A nanobody against a bacterial VapC toxin

How does a binder cover exposed hydrophobic side chains while satisfying the charges and backbone polar groups around them? That is the problem posed by this site on a bacterial VapC family toxin, from a type II toxin-antitoxin system. Its helices and loops set aromatic and aliphatic residues among acids and arginines.

The target sequence: MLDTHVWFWYLVGSDRLPPGLRDAIDDALGELWLSPISVWELCMLDERGRVRLEPDRRSWVEEALGRLPLEEASLNREVALVSSEVELAQRDPADRFLAATALVFGLTLLTVDERLTNAPGIPTRSS

The starting nanobody: QVQLVESGGGLVQPGRSLRLSCAASGYISSDSLMAWYRQAPGKQRELVASILGPRLKYYADSVKGRFTISRDNGKNTVYLQMNSLKPEDTAVYYCNVDRGRYWGQGTQVTVSS

Here is the predicted structure of the unmutated complex.
Amino acid sequence: MLDTHVWFWYLVGSDRLPPGLRDAIDDALGELWLSPISVWELCMLDERGRVRLEPDRRSWVEEALGRLPLEEASLNREVALVSSEVELAQRDPADRFLAATALVFGLTLLTVDERLTNAPGIPTRSS
Amino acid sequence: QVQLVESGGGLVQPGRSLRLSCAASGYISSDSLMAWYRQAPGKQRELVASILGPRLKYYADSVKGRFTISRDNGKNTVYLQMNSLKPEDTAVYYCNVDRGRYWGQGTQVTVSS
């Protein structure tokens, strides 16, 4: 499962993506997952002007999802319940939902966020 | 094997325009990611713009509205149209294909009065 930044960095070719994670994505094509929370986060970055998605954020996301096939890790009731139970040192609701999604779906979360990689019981890969 | 050759760099005054080109000598899939990076002296290399397929474009915040990326798959070429150039755009500009798999040698862009 890709976190939001790992997904975005891979798509745009950013050097911020560690080579080990890039290789992991390339090796796992057809077995990758994305939460709807990551799509929402990218839309918020565009709305706030921190990225520019052309021609518009919907068309950009739809084409991106067509070019990098990802299974949807749905935001369901079990994810919502588990998100209230995860032990994270932070208050970011998106990180709680991503962590909970990884647990519910039995997935490893590809992330460089130390708040997630240091969280007990959350399966993560950062390189 | 793919070789990338950048062209179109130079010395220009602020407010002027340049068009960078990067021609590939080899097979590049139409689904390959093509990108422009830049590196100013003493700074880390940064992604300026990228294009995946005909319309999936990304621009760094510092260049949005001023720079336009495009590609011609028939010529295996990616372009960067740079308008309203500023001194802070001074850097070596690198062409990149396949997320760091292939790099050009770079072309110098200098914006100075």

Numbering is sequential along each chain and follows no antibody scheme. All structures and outcomes here are computed, so they describe predicted interface quality, untested by experiment.

At the outset, the nanobody's Leu33, Leu47 and Tyr58 gather around the target's Val12. Its CDR2 loop lies against the helix bearing the target's Trp60, Glu63 and Arg67, while CDR3 reaches the target's Tyr10 and Arg22. Each step makes one mutation in the nanobody and compares it with the running best.

We begin in CDR1 with Leu33Lys, which scores far below the starting design. Leucine rests against the target's Val12, whereas lysine leaves no reliably placed complex. The likely cost is putting a charge against a nonpolar surface.

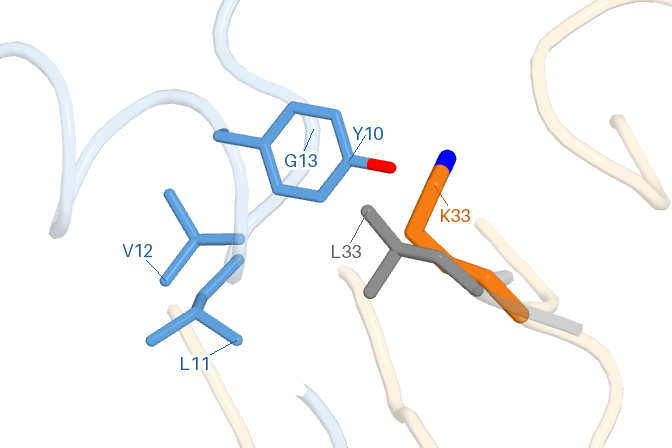
Leu33Lys beside the target's Val12, with the old side chain gray, the new one orange and target residues blue. Throughout, dashed lines are the polar contacts of just the one model drawn; the text follows the consensus of the predictions, so the two can differ.

Leu56Ile, in CDR2, scores above the start and becomes the running best. Leucine touches the target's Trp60, Glu63 and Ala64, and isoleucine keeps Trp60 and Glu63. Both are hydrophobic, and the contacts do not explain the gain.

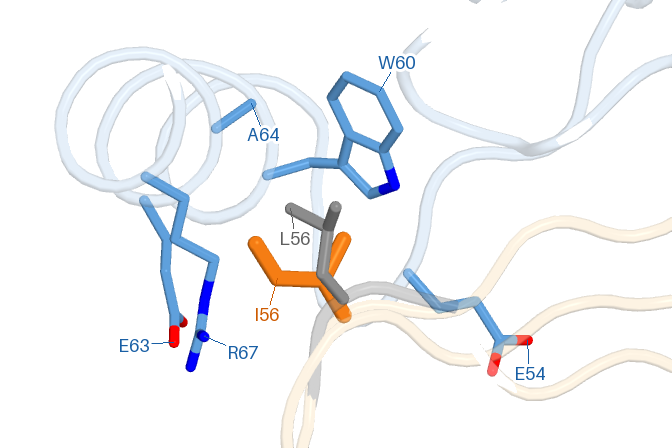
Leu56Ile with the target's Trp60, Glu63 and Ala64.

Next comes Gly100Gln in CDR3, which scores above the running best and is carried forward. Glycine makes no lasting contact. Glutamine hydrogen bonds to the backbone of the target's Gly13 and lies against Asp15, whose backbone also gains a bond from the nanobody's Tyr37. The amide plausibly satisfies a polar loop that glycine could not reach.

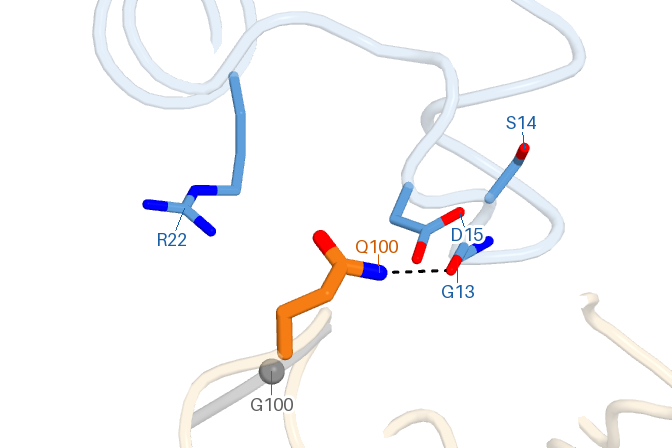
Gly100Gln with the target's Gly13, Ser14 and Asp15.

With Tyr58Lys in CDR2, the design scores far below the running best. Tyrosine covers the target's Phe8 and Val12, and with lysine the binder has no dependable placement. A flexible, charged chain is presumably a poor substitute for a broad ring on this hydrophobic patch.

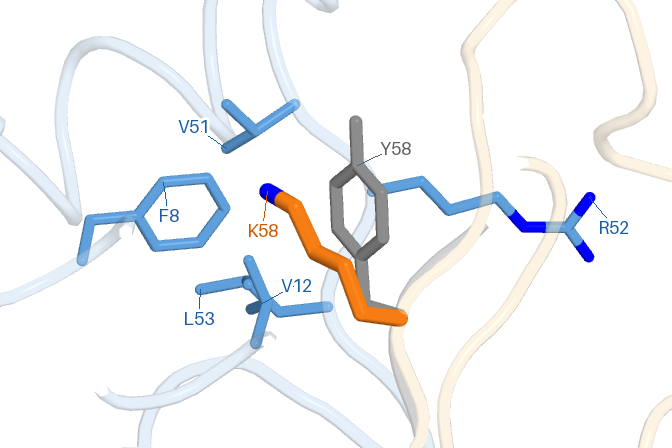
Tyr58Lys laid onto the earlier design's pose, near the target's Phe8 and Val12.

Leu33Phe scores below the running best. The ring keeps leucine's contact with the target's Val12 and adds Gly13, and the nanobody's Gln100 gains a hydrogen bond to the target's Asp15. But the binder's Tyr37, Leu47 and Arg99 each lose a contact, suggesting that the extra bulk shifts the surrounding fit.

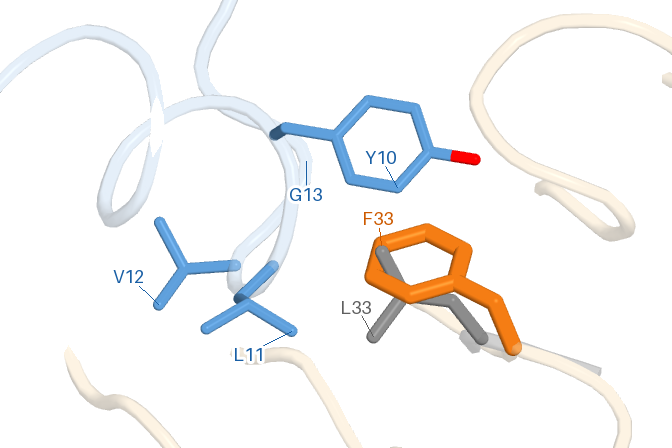
Leu33Phe with the target's Val12 and Gly13.

In CDR3, Arg99Ala scores far below the running best. Arginine lies along the target's Tyr10 and hydrogen bonds to its backbone, while its own backbone bonds to the target's Arg22. With alanine, no convincing complex emerges, probably because a methyl group supplies neither the reach nor the hydrogen bond donor.

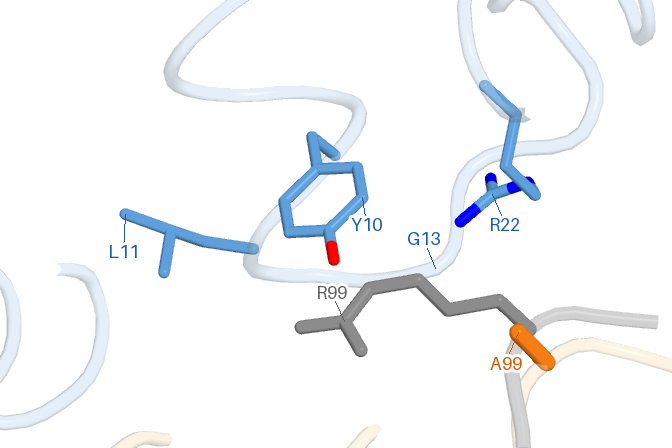
Arg99Ala with the target's Tyr10 and Arg22.

The CDR1 mutation Asp31Glu scores above the running best and takes its place. Both acids form a salt bridge with the target's Arg67. Elsewhere, the nanobody's Leu52 gains a backbone hydrogen bond to that arginine and its Leu33 reaches the target's Gly13, while its Tyr37 and Leu47 lose contacts. The added methylene may let the charges pair more comfortably.

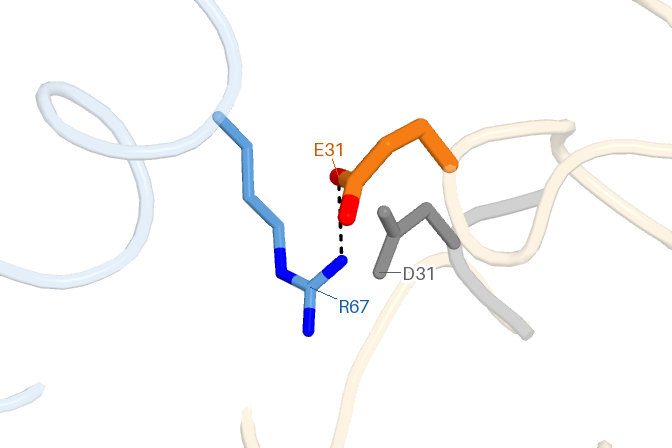
Asp31Glu with the target's Arg67.

Reversing a charge, Arg99Glu scores far below the running best. Arginine now packs against the target's Arg22 as well as Tyr10, and glutamate gives no trustworthy pose. An acid might seem suited to the nearby target arginine, but it cannot donate a hydrogen bond to the Tyr10 backbone, which may matter more.

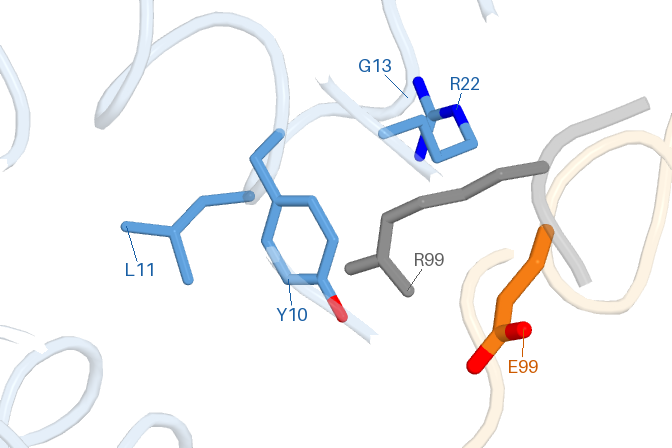
Arg99Glu with the target's Tyr10 and Arg22.

Pro54Ser, in CDR2, scores below the running best. Proline only grazes the target's Glu63 and Arg67. Serine adds a backbone hydrogen bond to Glu63, but the nanobody's Leu52 and Arg55 lose theirs to the target's Arg67 and Trp60. Proline may serve by holding the loop in shape for its neighbors.

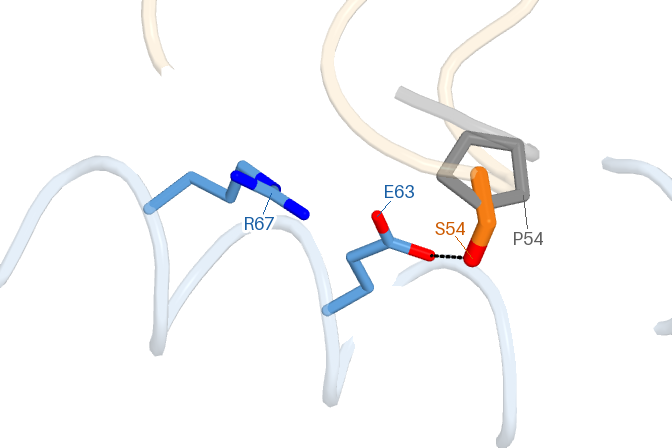
Pro54Ser with the target's Glu63 and Arg67.

At the following step, Leu33Thr scores below the running best. Where leucine sits against the target's Val12 and Gly13, threonine merely brushes Leu11 and Val12, and contacts elsewhere reshuffle. With threonine apparently too short, phenylalanine too bulky and lysine charged, a medium aliphatic side chain seems the best fit.

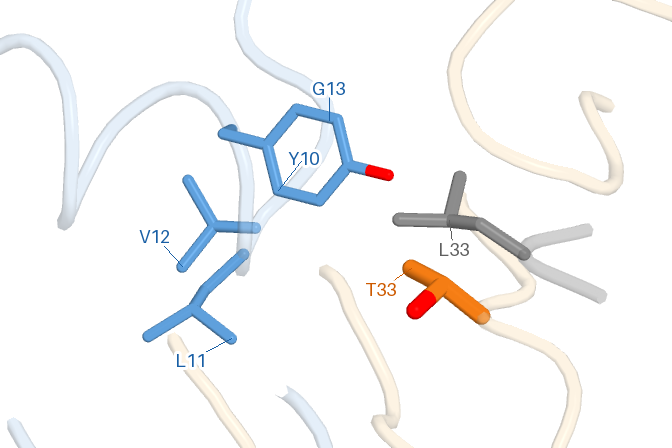
Leu33Thr with the target's Leu11, Val12 and Gly13.

The Arg99Leu variant scores far below the running best. Arginine's contacts with the target's Tyr10 and Arg22 give way to a complex that cannot be placed with confidence. Hydrophobic bulk is evidently not enough, and alanine, glutamate and leucine all lack arginine's long, positively charged hydrogen bond donor.

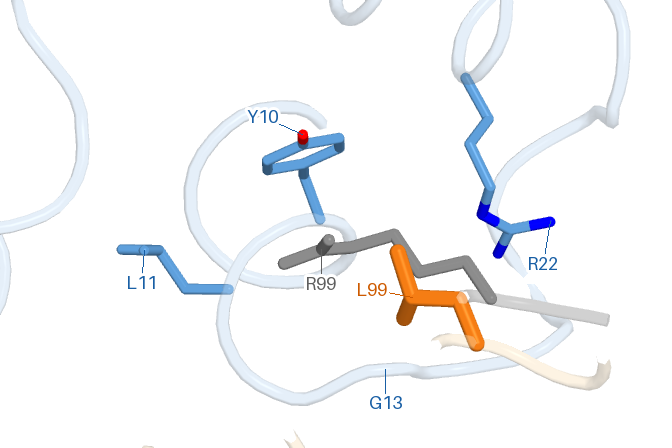
Arg99Leu with the target's Tyr10 and Arg22.

Back in CDR2, Ser50Lys scores far below the running best. Serine's small hydroxyl bonds to the backbone of the target's Val12, while the lysine variant finds no credible pose. Lysine can also donate hydrogen bonds, but there is probably no room for its length and charge.

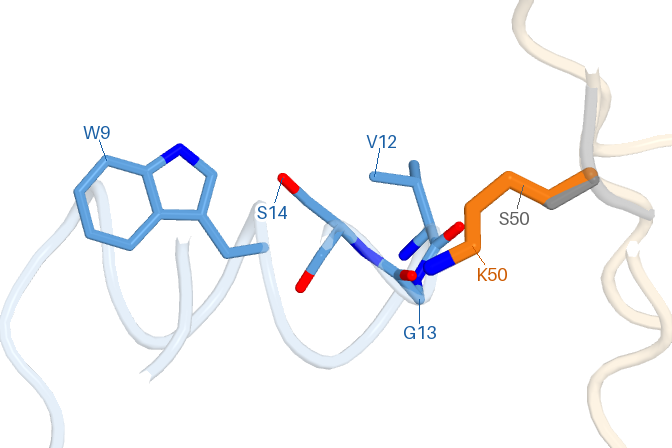
Ser50Lys laid onto the earlier design's pose, near the target's Val12 and Gly13.

Then Arg101Tyr, in CDR3, scores far below the running best. In the running best, this arginine forms salt bridges with the target's Asp23 and Asp26 and lies against Arg22 despite their like charges. Tyrosine holds no consistent contact, and losing those ion pairs is the likely cause.

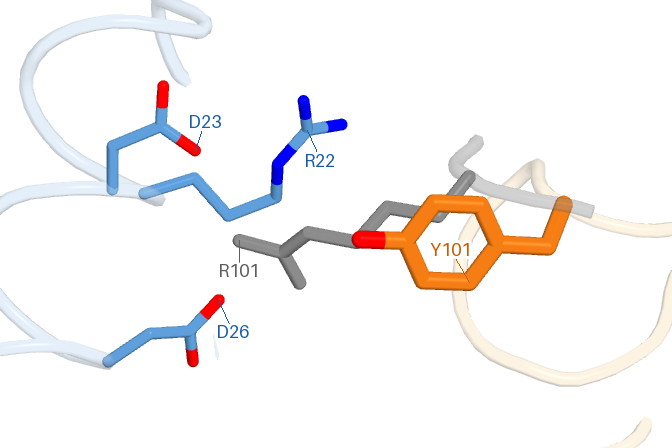
Arg101Tyr with the target's Arg22, Asp23 and Asp26.

Arg101Asn likewise scores far below the running best. The short amide makes no stable contact, so the salt bridges to the target's Asp23 and Asp26 again disappear. Both neutral replacements point to a need for positive charge with enough reach.

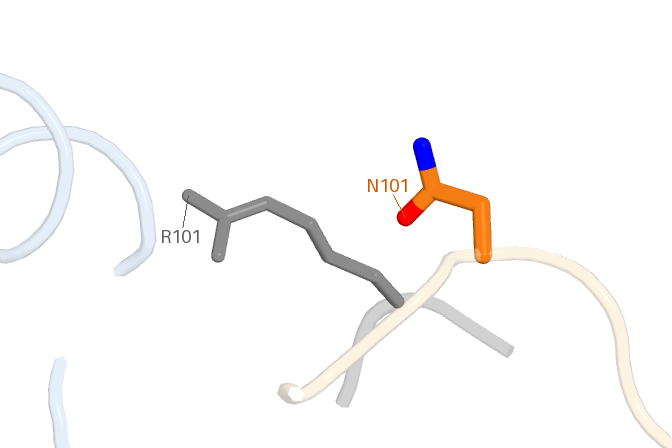
Arg101Asn with the old binder laid onto the new pose, and no target residue close enough to draw.

Ile56Leu, which undoes the earlier mutation, scores above the running best and is kept. Isoleucine by now touches the target's Leu11, Trp60, Glu63 and Ala64, and leucine retains all but Leu11. The nanobody's Tyr37, Leu47 and Lys57 gain contacts, while its Leu52 and Arg55 lose some. With Glu31 and Gln100 now present, the preference may depend on context, though the contacts do not settle why.

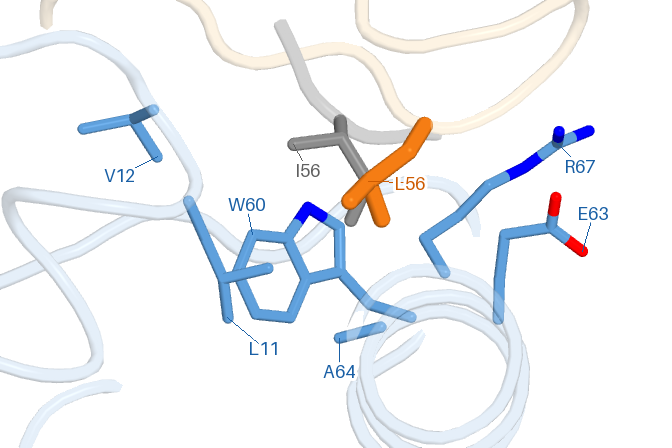
Ile56Leu with the target's Leu11, Trp60, Glu63 and Ala64.

At the same position, Leu56Pro scores below the running best. Proline still meets the target's Trp60 and Glu63 but loses Ala64, and new contacts by its neighbors do not compensate. Isoleucine also missed Ala64 when it scored above leucine, so proline's compact ring and constrained backbone are a likelier explanation.

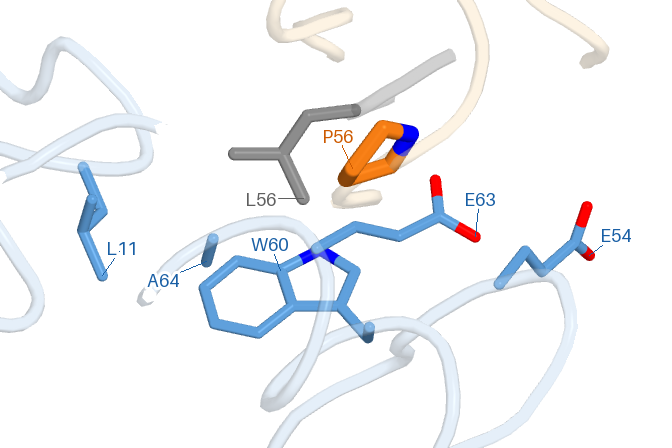
Leu56Pro with the target's Trp60, Glu63 and Ala64.

Tyr58Leu scores far below the running best. Leucine keeps tyrosine's contacts with the target's Phe8 and Val12 and adds Val51. The nanobody's Lys57 and Tyr59 gain backbone hydrogen bonds, and its Leu47 loses the target's Ser14. These changes hardly explain so large a drop, but taken with the lysine result, they suggest that the aromatic ring matters.

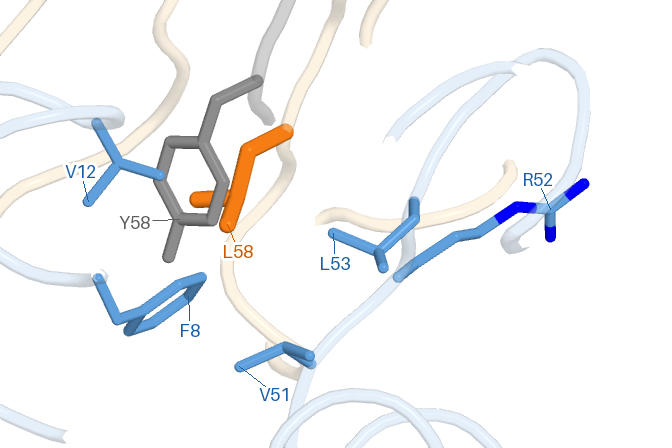
Tyr58Leu with the target's Phe8, Val12 and Val51.

The best design overall carries Asp31Glu and Gly100Gln, with leucine back at position 56. It scores far above the start, and its predicted interface is confident.

Its sequence: QVQLVESGGGLVQPGRSLRLSCAASGYISSESLMAWYRQAPGKQRELVASILGPRLKYYADSVKGRFTISRDNGKNTVYLQMNSLKPEDTAVYYCNVDRQRYWGQGTQVTVSS

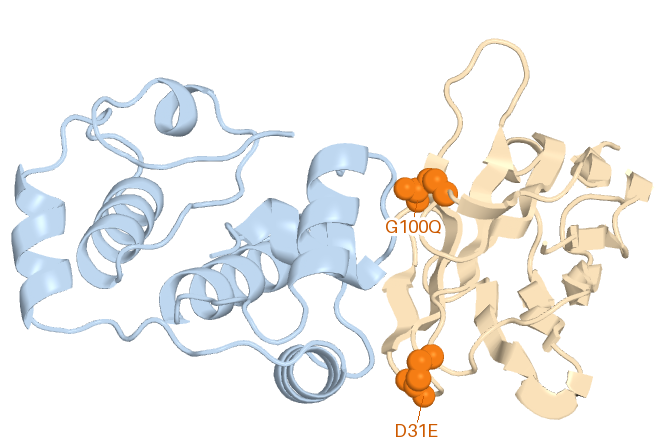
The final complex, with the target pale blue, the binder pale orange and side chains that differ from the start as orange spheres.

So what does this target want? The predictions favor a closely fitted cover for its Phe8 and Val12, with the nanobody's Tyr58 supplying a ring, Leu33 a medium hydrophobe and Ser50 a small hydroxyl for the target's backbone. Against the target's Trp60 helix, they favor a branched aliphatic residue at binder position 56, with proline kept at 54.

Around that core, they favor polar side chains with reach. The nanobody's Arg99 bonds to the backbone of the target's Tyr10, its Gln100 to the backbone of Gly13, its Arg101 pairs with Asp23 and Asp26, and its Glu31 pairs with Arg67. They weigh most heavily against lysine at binder positions 33, 50 or 58, giving up Tyr58, and replacing Arg99 or Arg101. Phenylalanine or threonine at 33, serine at 54 and proline at 56 carry smaller but clear predicted costs.